Designing a minibinder against a Micromonospora YbaB/EbfC protein

Our target is a DNA-binding protein of the YbaB/EbfC family, from Micromonospora. The site we are looking at is mostly helical and combines the N-terminal region with a stretch near the C-terminus, presenting both charged and nonpolar side chains.

Here is the target: MWADDAALDAAERRLDEWESSLAERAERARTLSTTMRNLTGTARNADRTVEVTVDSTGLLIDLKLDEGTRQQPATHTARQILETTADARADLLRQVTAAAEETLGDDASAQAIIDSYRSRLLPDRGSNDARR

And here is our starting binder, 70 residues long: SVPDDLLDYANELYEQLRNGEGTDRQGVEKVEVAFEYAIVMHPEVPPKDILKTAKRVKREFKEVLEELRQ

Here is the predicted structure of the unmutated complex.
């Protein structure tokens, strides 16, 4: 009894609405998929000596180093690259978030996609927080 | 495959509904989200295969709802 008739009626109406809109929903989803695959994230560090570009999977696809980096220890440059890469991935995530919300609206589908990208781009950050 | 994974997920939801485990409008929404997610995140899967699966799931879900009214 505890699932009532009103809940069953609502579920059936939702199924009918979904069936009526299947082609449109699939087209929006494909449009978003294409948009996201073409996105890149870009960032520069504070003194603009490092610029990183990542593709839609977060893979580093371009790295620009200013000649001034030759005047610093390699370990410092390496740290700048890692930090700038994280910033480029954050830029990508902002763009994915905007695209998903614009295309699918502010609902559960958009959030599921955003969450999936967040996990892909920032996997170590989430797991490190649990035990501090 | 992605279509098979979607069917497996739908079958879990049908069983939850038959067992009285609180599946209703939110269960349908979970299916909708799973299908949109699959289309967005798995562009290698032909959309016609996902749409065919969605039509099957809609039909099967409606049958379960009819069972519950009886």
């Amino acid at each position: 009894m505890w699932a009532d008739d009103a809940a069953l009626d609502a579920a059936e109406r939702r199924l009918d609405e979904w069936e009526s809109s299947l082609a449109e929903r699939a087209e929006r989803a494909r449009t978003l998929s294409t948009t996201m695959r073409n996105l890149t994230g870009t960032a520069r560090n504070a003194d603009r000596t490092v610029e990183v570009t990542v593709d839609s999977t977060g893979l580093l696809i371009d790295l620009k180093l200013d000649e001034g980096t030759r005047q610093q220890p390699a370990t410092h440059t390496a740290r700048q690259i890692l930090e700038t890469t994280a910033d480029a991935r954050a830029d990508l995530l902002r763009q994915v978030t905007a695209a998903a919300e614009e295309t699918l609206g502010d609902d559960a589908s958009a959030q599921a996609i955003i969450d999936s990208y967040r996990s892909r781009l920032l996997p170590d950050r989430g797991s490190n927080d649990a035990r501090r | 495959s992605v279509p098979d994974d979607l069917l497996d997920y739908a079958n879990e939801l049908y069983e939850q509904l038959r067992n009285g485990e609180g599946t209703d409008r939110q269960g349908v929404e979970k299916v909708e989200v799973a299908f949109e997610y699959a289309i967005v995140m798995h562009p290698e899967v032909p959309p016609k295969d996902i749409l065919k699966t969605a039509k099957r799931v809609k039909r099967e879900f409606k049958e379960v709802l009819e069972e519950l009214r009886q």

The binder meets the site mainly through its second and third helices. The structures and outcomes here are all computed rather than measured, so take every effect on binding as a prediction. Each candidate is made from, and compared with, the best design so far, which we call the incumbent.

1. Val33Ile + Lys62Met is predicted to leave binding essentially unchanged. On helix 2, Ile33 still touches target Ala108 but lets go of Ser109. On helix 3, Met62 gives up a salt bridge to target Asp16 and lies against Glu12 and Leu15. Binder Arg69 gains a bridge to target Asp5, so the changes may balance. We keep the starting design.

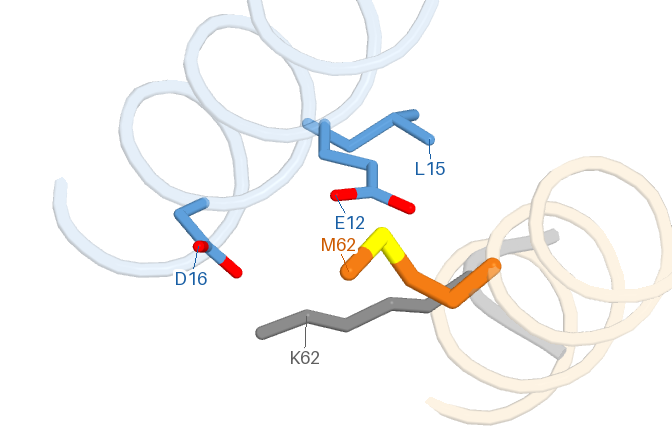
Lys62Met beside target Glu12, Leu15 and Asp16, with the old side chain gray, the new one orange and target residues blue. Only one of the repeated predictions is pictured each time, with dashes for its possible hydrogen bonds; only those that persist from model to model count as bonds in the text.

2. Pro47Tyr is probably a neutral change, according to the prediction. This helix 3 proline rests against target Arg30, and the tyrosine ring extends to Ala26 as well. Binder Leu51 loses that same alanine, which may cancel any benefit, and the mutation is set aside.

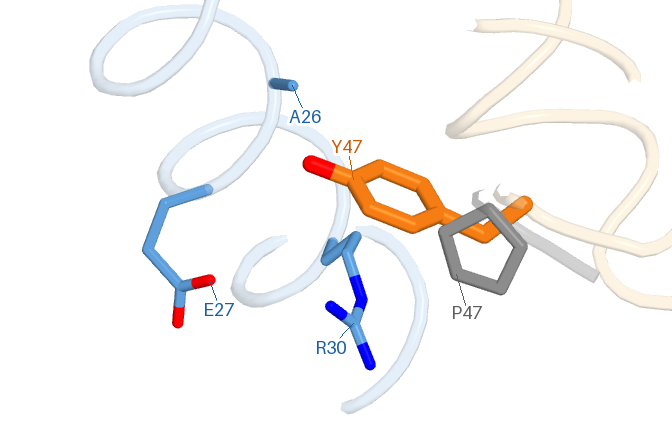
Pro47Tyr with target Ala26, Glu27 and Arg30.

3. The predicted consequence of Ile39Val is preserved binding. The shorter side chain on helix 2 stays with target Ala29 and Arg30 but no longer reaches Ala26. Isoleucine's extra carbon seems to contribute little, and the incumbent stands.

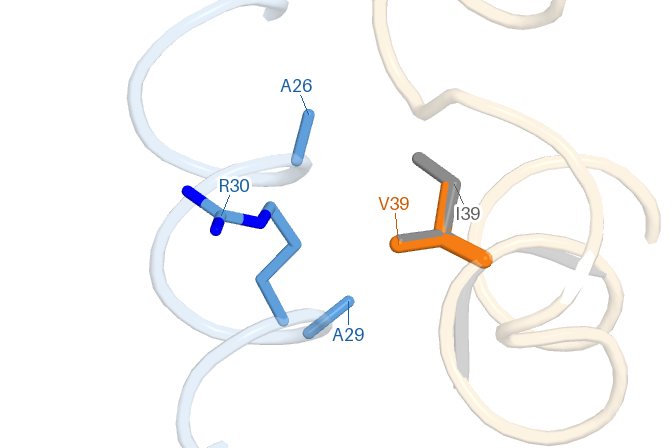
Ile39Val with target Ala26, Ala29 and Arg30.

4. Pro43Ile greatly weakens predicted binding. The proline sits in the loop between helices 2 and 3, against target Arg37. The variant cannot be placed reliably on the target, so we have no new contacts to read. Perhaps proline's rigidity helps hold the helices in register. It stays.

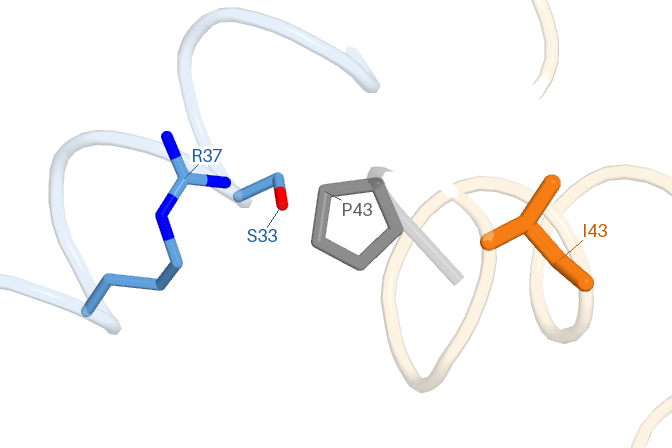
Pro43Ile, laid onto the incumbent's pose, with target Ser33 and Arg37.

5. Glu36Asp is expected to make a better binder. On helix 2, the glutamate forms salt bridges with target Arg25 and Arg28 and a hydrogen bond to Ser109. Aspartate drops Arg28 and keeps the others, so the contacts alone do not explain the gain. Possibly the shorter side chain gives up less freedom on binding. This becomes the incumbent.

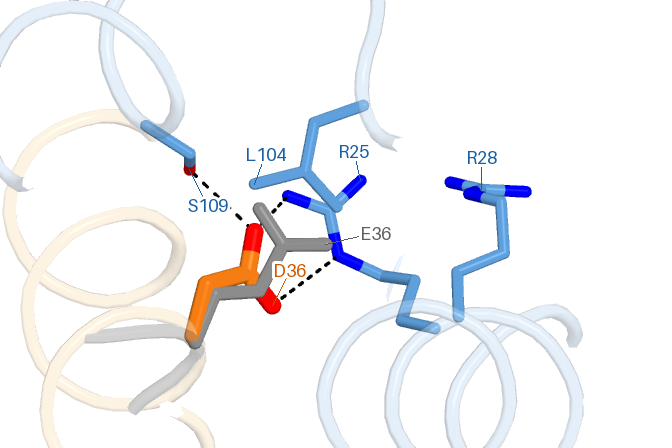
Glu36Asp with target Arg25, Arg28, Leu104 and Ser109.

6. The computed consequence of Val28Tyr + Ala54Phe is much weaker binding. On helix 2, Tyr28 trades target Leu15 for Trp18, while on helix 3, Phe54 meets target Trp18 and Leu22 as the alanine does. Binder Phe35 shifts from target Trp18 to Leu22. That suggests crowding around the tryptophan, though we cannot say which mutation is responsible. Neither is kept.

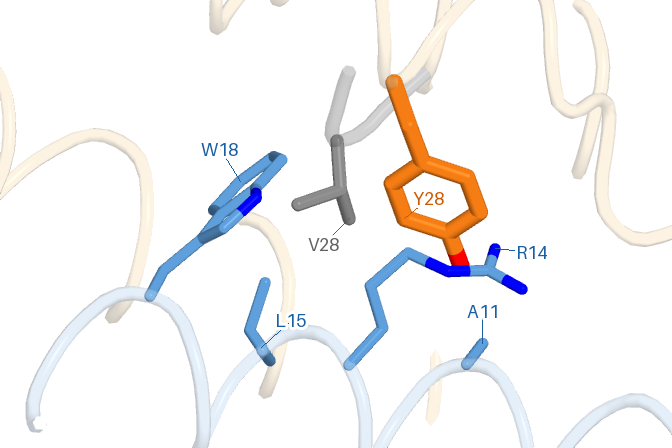
Val28Tyr with target Ala11, Arg14, Leu15 and Trp18.

7. Phe35Leu weakens modelled binding. The phenylalanine on helix 2 lies against target Trp18, whereas leucine only grazes Trp18 and Leu22. Both side chains are hydrophobic, so the broad aromatic ring is probably what suits this spot. We retain Phe35.

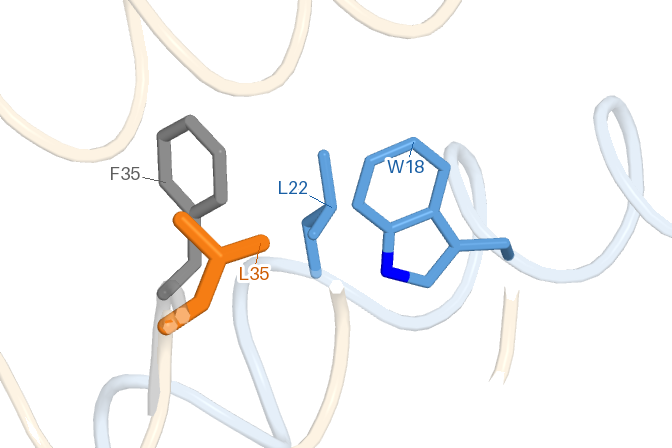
Phe35Leu with target Trp18 and Leu22.

8. Arg25Asp + Met41Phe is predicted to be roughly neutral. Both positions are on helix 2. The binder's Arg25 has no steady partner in the incumbent, and aspartate there forms a salt bridge with target Arg14. Phe41 keeps methionine's contact with target Tyr117 and spreads to Met36, Ile113, Ser116 and Arg120. Binder Tyr37, however, loses target Ala112 and Ile113, perhaps offsetting those gains. The incumbent holds.

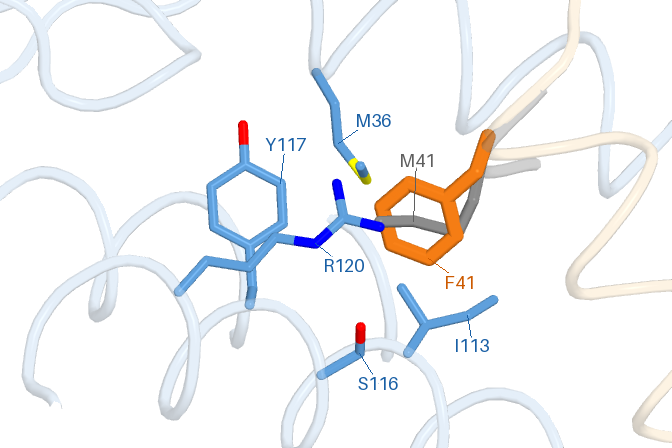
Met41Phe with target Met36, Ile113, Ser116, Tyr117 and Arg120.

9. For Phe61Glu, the predicted consequence is sharply weakened binding. Both side chains reach from helix 3 to target Leu15, but the chemistry is very different. A carboxylate against a leucine probably sheds water with no opposite charge to compensate, and losing the ring may also loosen the binder's own core. Phe61 stays.

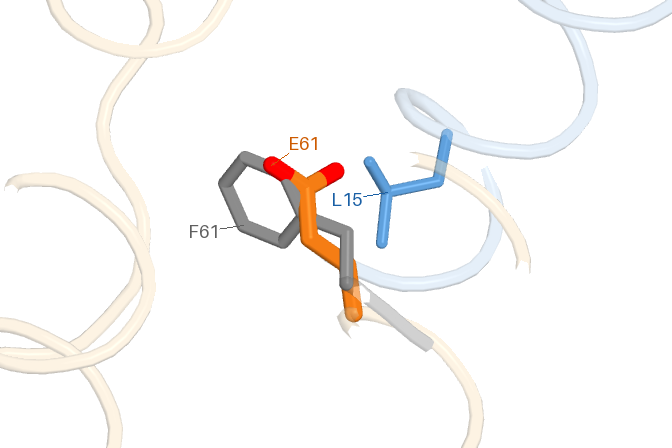
Phe61Glu with target Leu15.

10. Val33Thr + Pro43Asn is computed to weaken binding severely. In the incumbent, the valine touches target Ala108 and Ser109, and the proline touches target Arg37. The variant has no trustworthy bound arrangement to compare. Candidate 4 makes us suspect the loss of proline, but the more polar threonine could contribute too. We take neither forward.

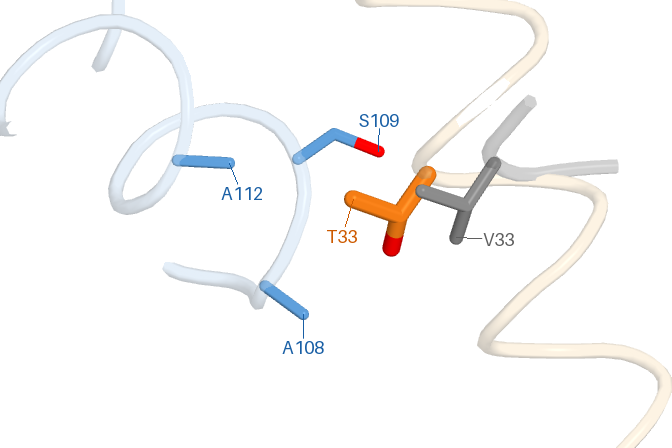
Val33Thr with target Ala108, Ser109 and Ala112.

11. Asp36Gln + Leu65Val gives what is predicted to be a worse binder. Neutral Gln36 touches target Leu104 and Ser109 but loses the salt bridge to target Arg25 and the hydrogen bond to Ser109. On helix 3, the smaller Val65 exchanges target Ala11 and Glu12 for Leu8. Either change could be costly, and both are dropped.

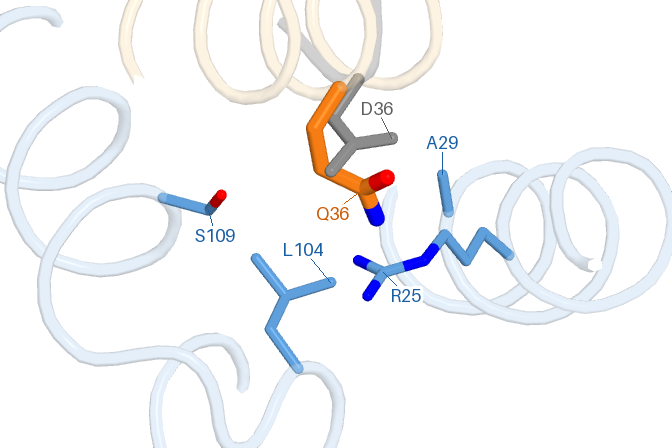
Asp36Gln with target Arg25, Ala29, Leu104 and Ser109.

12. With Gln26Glu, the expected result is preserved binding. Neither side chain at this helix 2 position makes lasting contact with the target, which is probably why the added charge matters so little. The incumbent is unchanged.

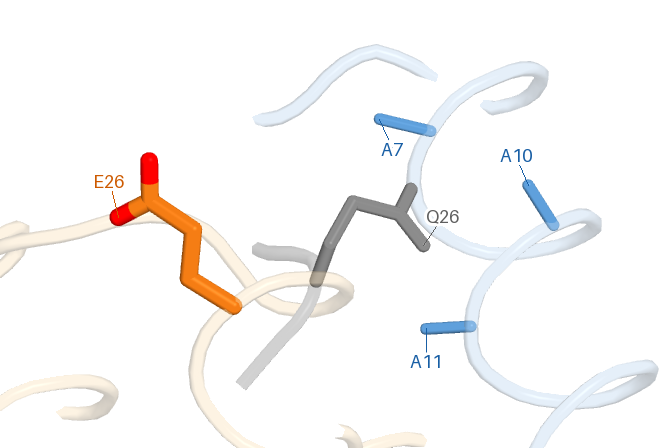
Gln26Glu with target Ala7, Ala10 and Ala11.

13. Glu29Trp + Val40Leu weakens predicted binding by a wide margin. On helix 2, Glu29 only brushes target Arg14 and Ala108, and tryptophan settles against the alanine. Leu40 keeps valine's contacts with target Ala29, Leu32 and Ile113, but the backbone hydrogen bond to target Ser33 disappears. The added bulk may nudge the helix out of place, though we cannot assign that to either mutation. Both are discarded.

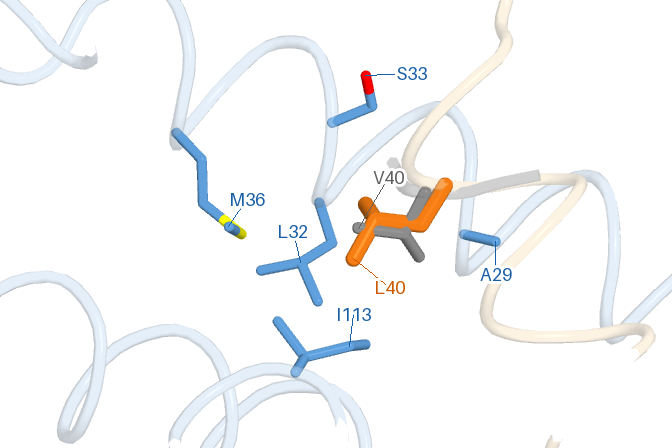
Val40Leu with target Ala29, Leu32, Ser33, Met36 and Ile113.

14. Val28Glu + Leu68Tyr is expected to make a far worse binder. Glu28 gains a salt bridge to target Arg14 but forfeits valine's close fit against target Ala11, Arg14 and Leu15, and binder Glu32 loses its own bridge to that arginine. Near the end of helix 3, Tyr68 touches target Trp2 instead of Leu8. The new charge pair may simply replace an old one while nonpolar contact suffers, but the two mutations are not tested apart. We keep the incumbent.

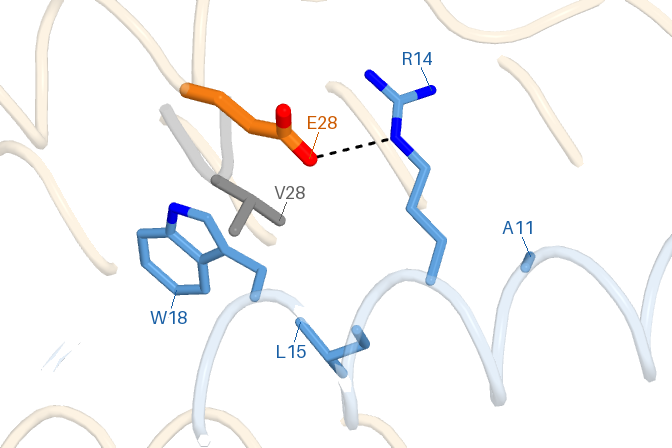
Val28Glu with target Ala11, Arg14, Leu15 and Trp18.

15. The modelled consequence of Asp36Lys is greatly weakened binding. Lysine still touches target Ser109, without the hydrogen bond, and puts a positive charge beside target Arg25, where aspartate forms a salt bridge. Attraction turning into repulsion is the likely explanation, and Asp36 remains.

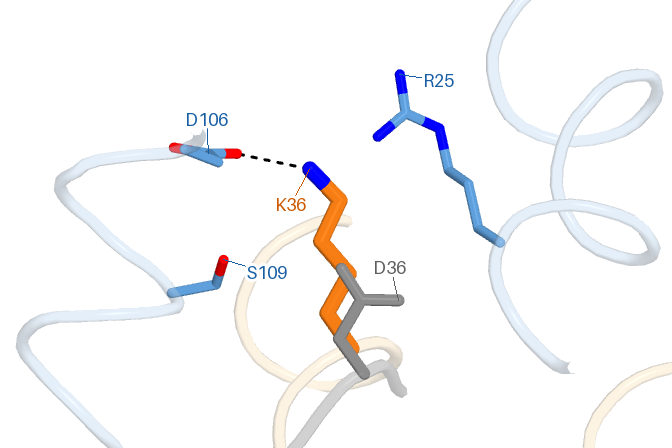
Asp36Lys with target Arg25, Asp106 and Ser109.

16. Ile39Trp + Pro47Phe strengthens predicted binding. Isoleucine touches target Ala26 and Ala29, and tryptophan extends that coverage to target Leu22 and Arg25. Phe47 keeps target Arg30 and adds Ala26, which binder Leu51 gives up. The target's small alanines plausibly leave room for large rings. Tyrosine at binder position 47 is about neutral in candidate 2, which hints at a role for the tryptophan, but neither mutation is tested alone. Both enter the new incumbent.

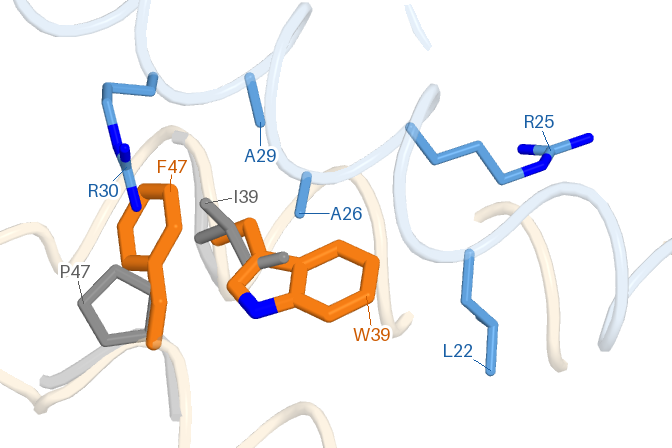
Ile39Trp + Pro47Phe with target Leu22, Arg25, Ala26, Ala29 and Arg30.

17. Asp24Pro probably gives a better binder, according to the prediction. At the start of helix 2, the aspartate touches target Ala11, while proline rests against target Leu8. Binder Glu29 also gains a salt bridge to target Arg14, although binder Trp39 slips off target Arg25. Proline often fits the first turn of a helix, and here it may also help by removing a negative charge near an acidic stretch of the target. We carry it forward.

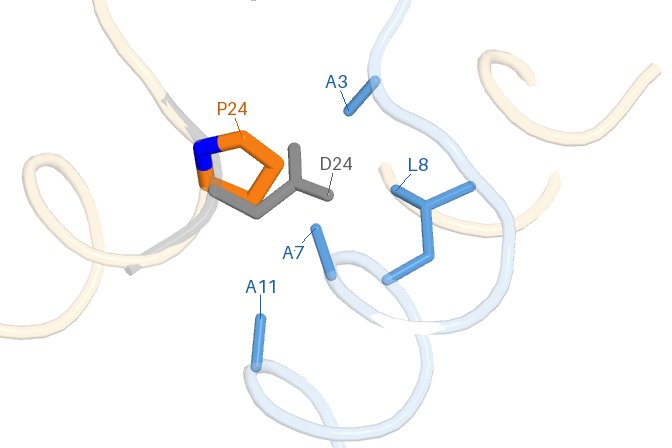
Asp24Pro with target Ala3, Ala7, Leu8 and Ala11.

Our best design overall is therefore candidate 17, which carries Asp24Pro + Glu36Asp + Ile39Trp + Pro47Phe and is predicted to bind far better than the start, with a confidently modelled interface.

Its sequence is: SVPDDLLDYANELYEQLRNGEGTPRQGVEKVEVAFDYAWVMHPEVPFKDILKTAKRVKREFKEVLEELRQ

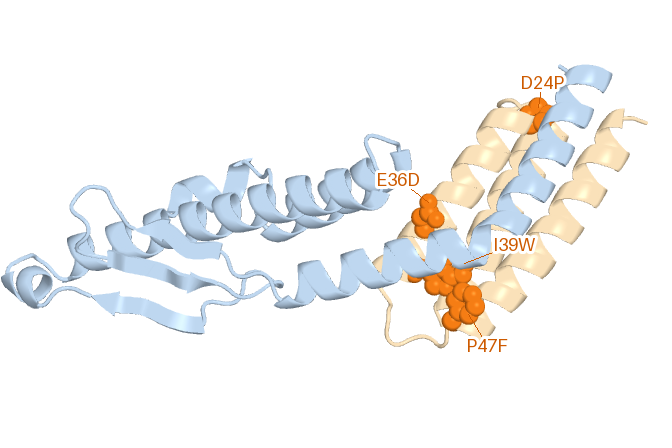
The whole final complex, with the target pale blue, the binder pale orange and the side chains that differ from the start as orange spheres.

So what does this target want? The predictions favor a nonpolar binder face running along its N-terminal helix. Binder Pro24, Leu65 and Leu68 gather around target Leu8, binder Val28 and Phe61 cover target Leu15, and an aromatic ring at binder position 35 meets target Trp18. Further along, they favor large rings at binder positions 39 and 47, taken together, over target Ala26.

They also favor matched charges. Binder position 36 does best with an acid, preferably aspartate, facing target Arg25 and Ser109. In the final model, binder Glu29 and Glu32 pair with target Arg14, while binder Lys58, Lys62 and Arg69 follow the target's acidic residues from Asp5 to Glu19.

What the predictions discourage, on the binder, is a positive charge at 36, an acid at 61, leucine in place of the ring at 35, and replacing the loop proline at 43. More tentatively, since the evidence comes from paired mutations, they favor keeping positions 28, 40 and 54 small and nonpolar.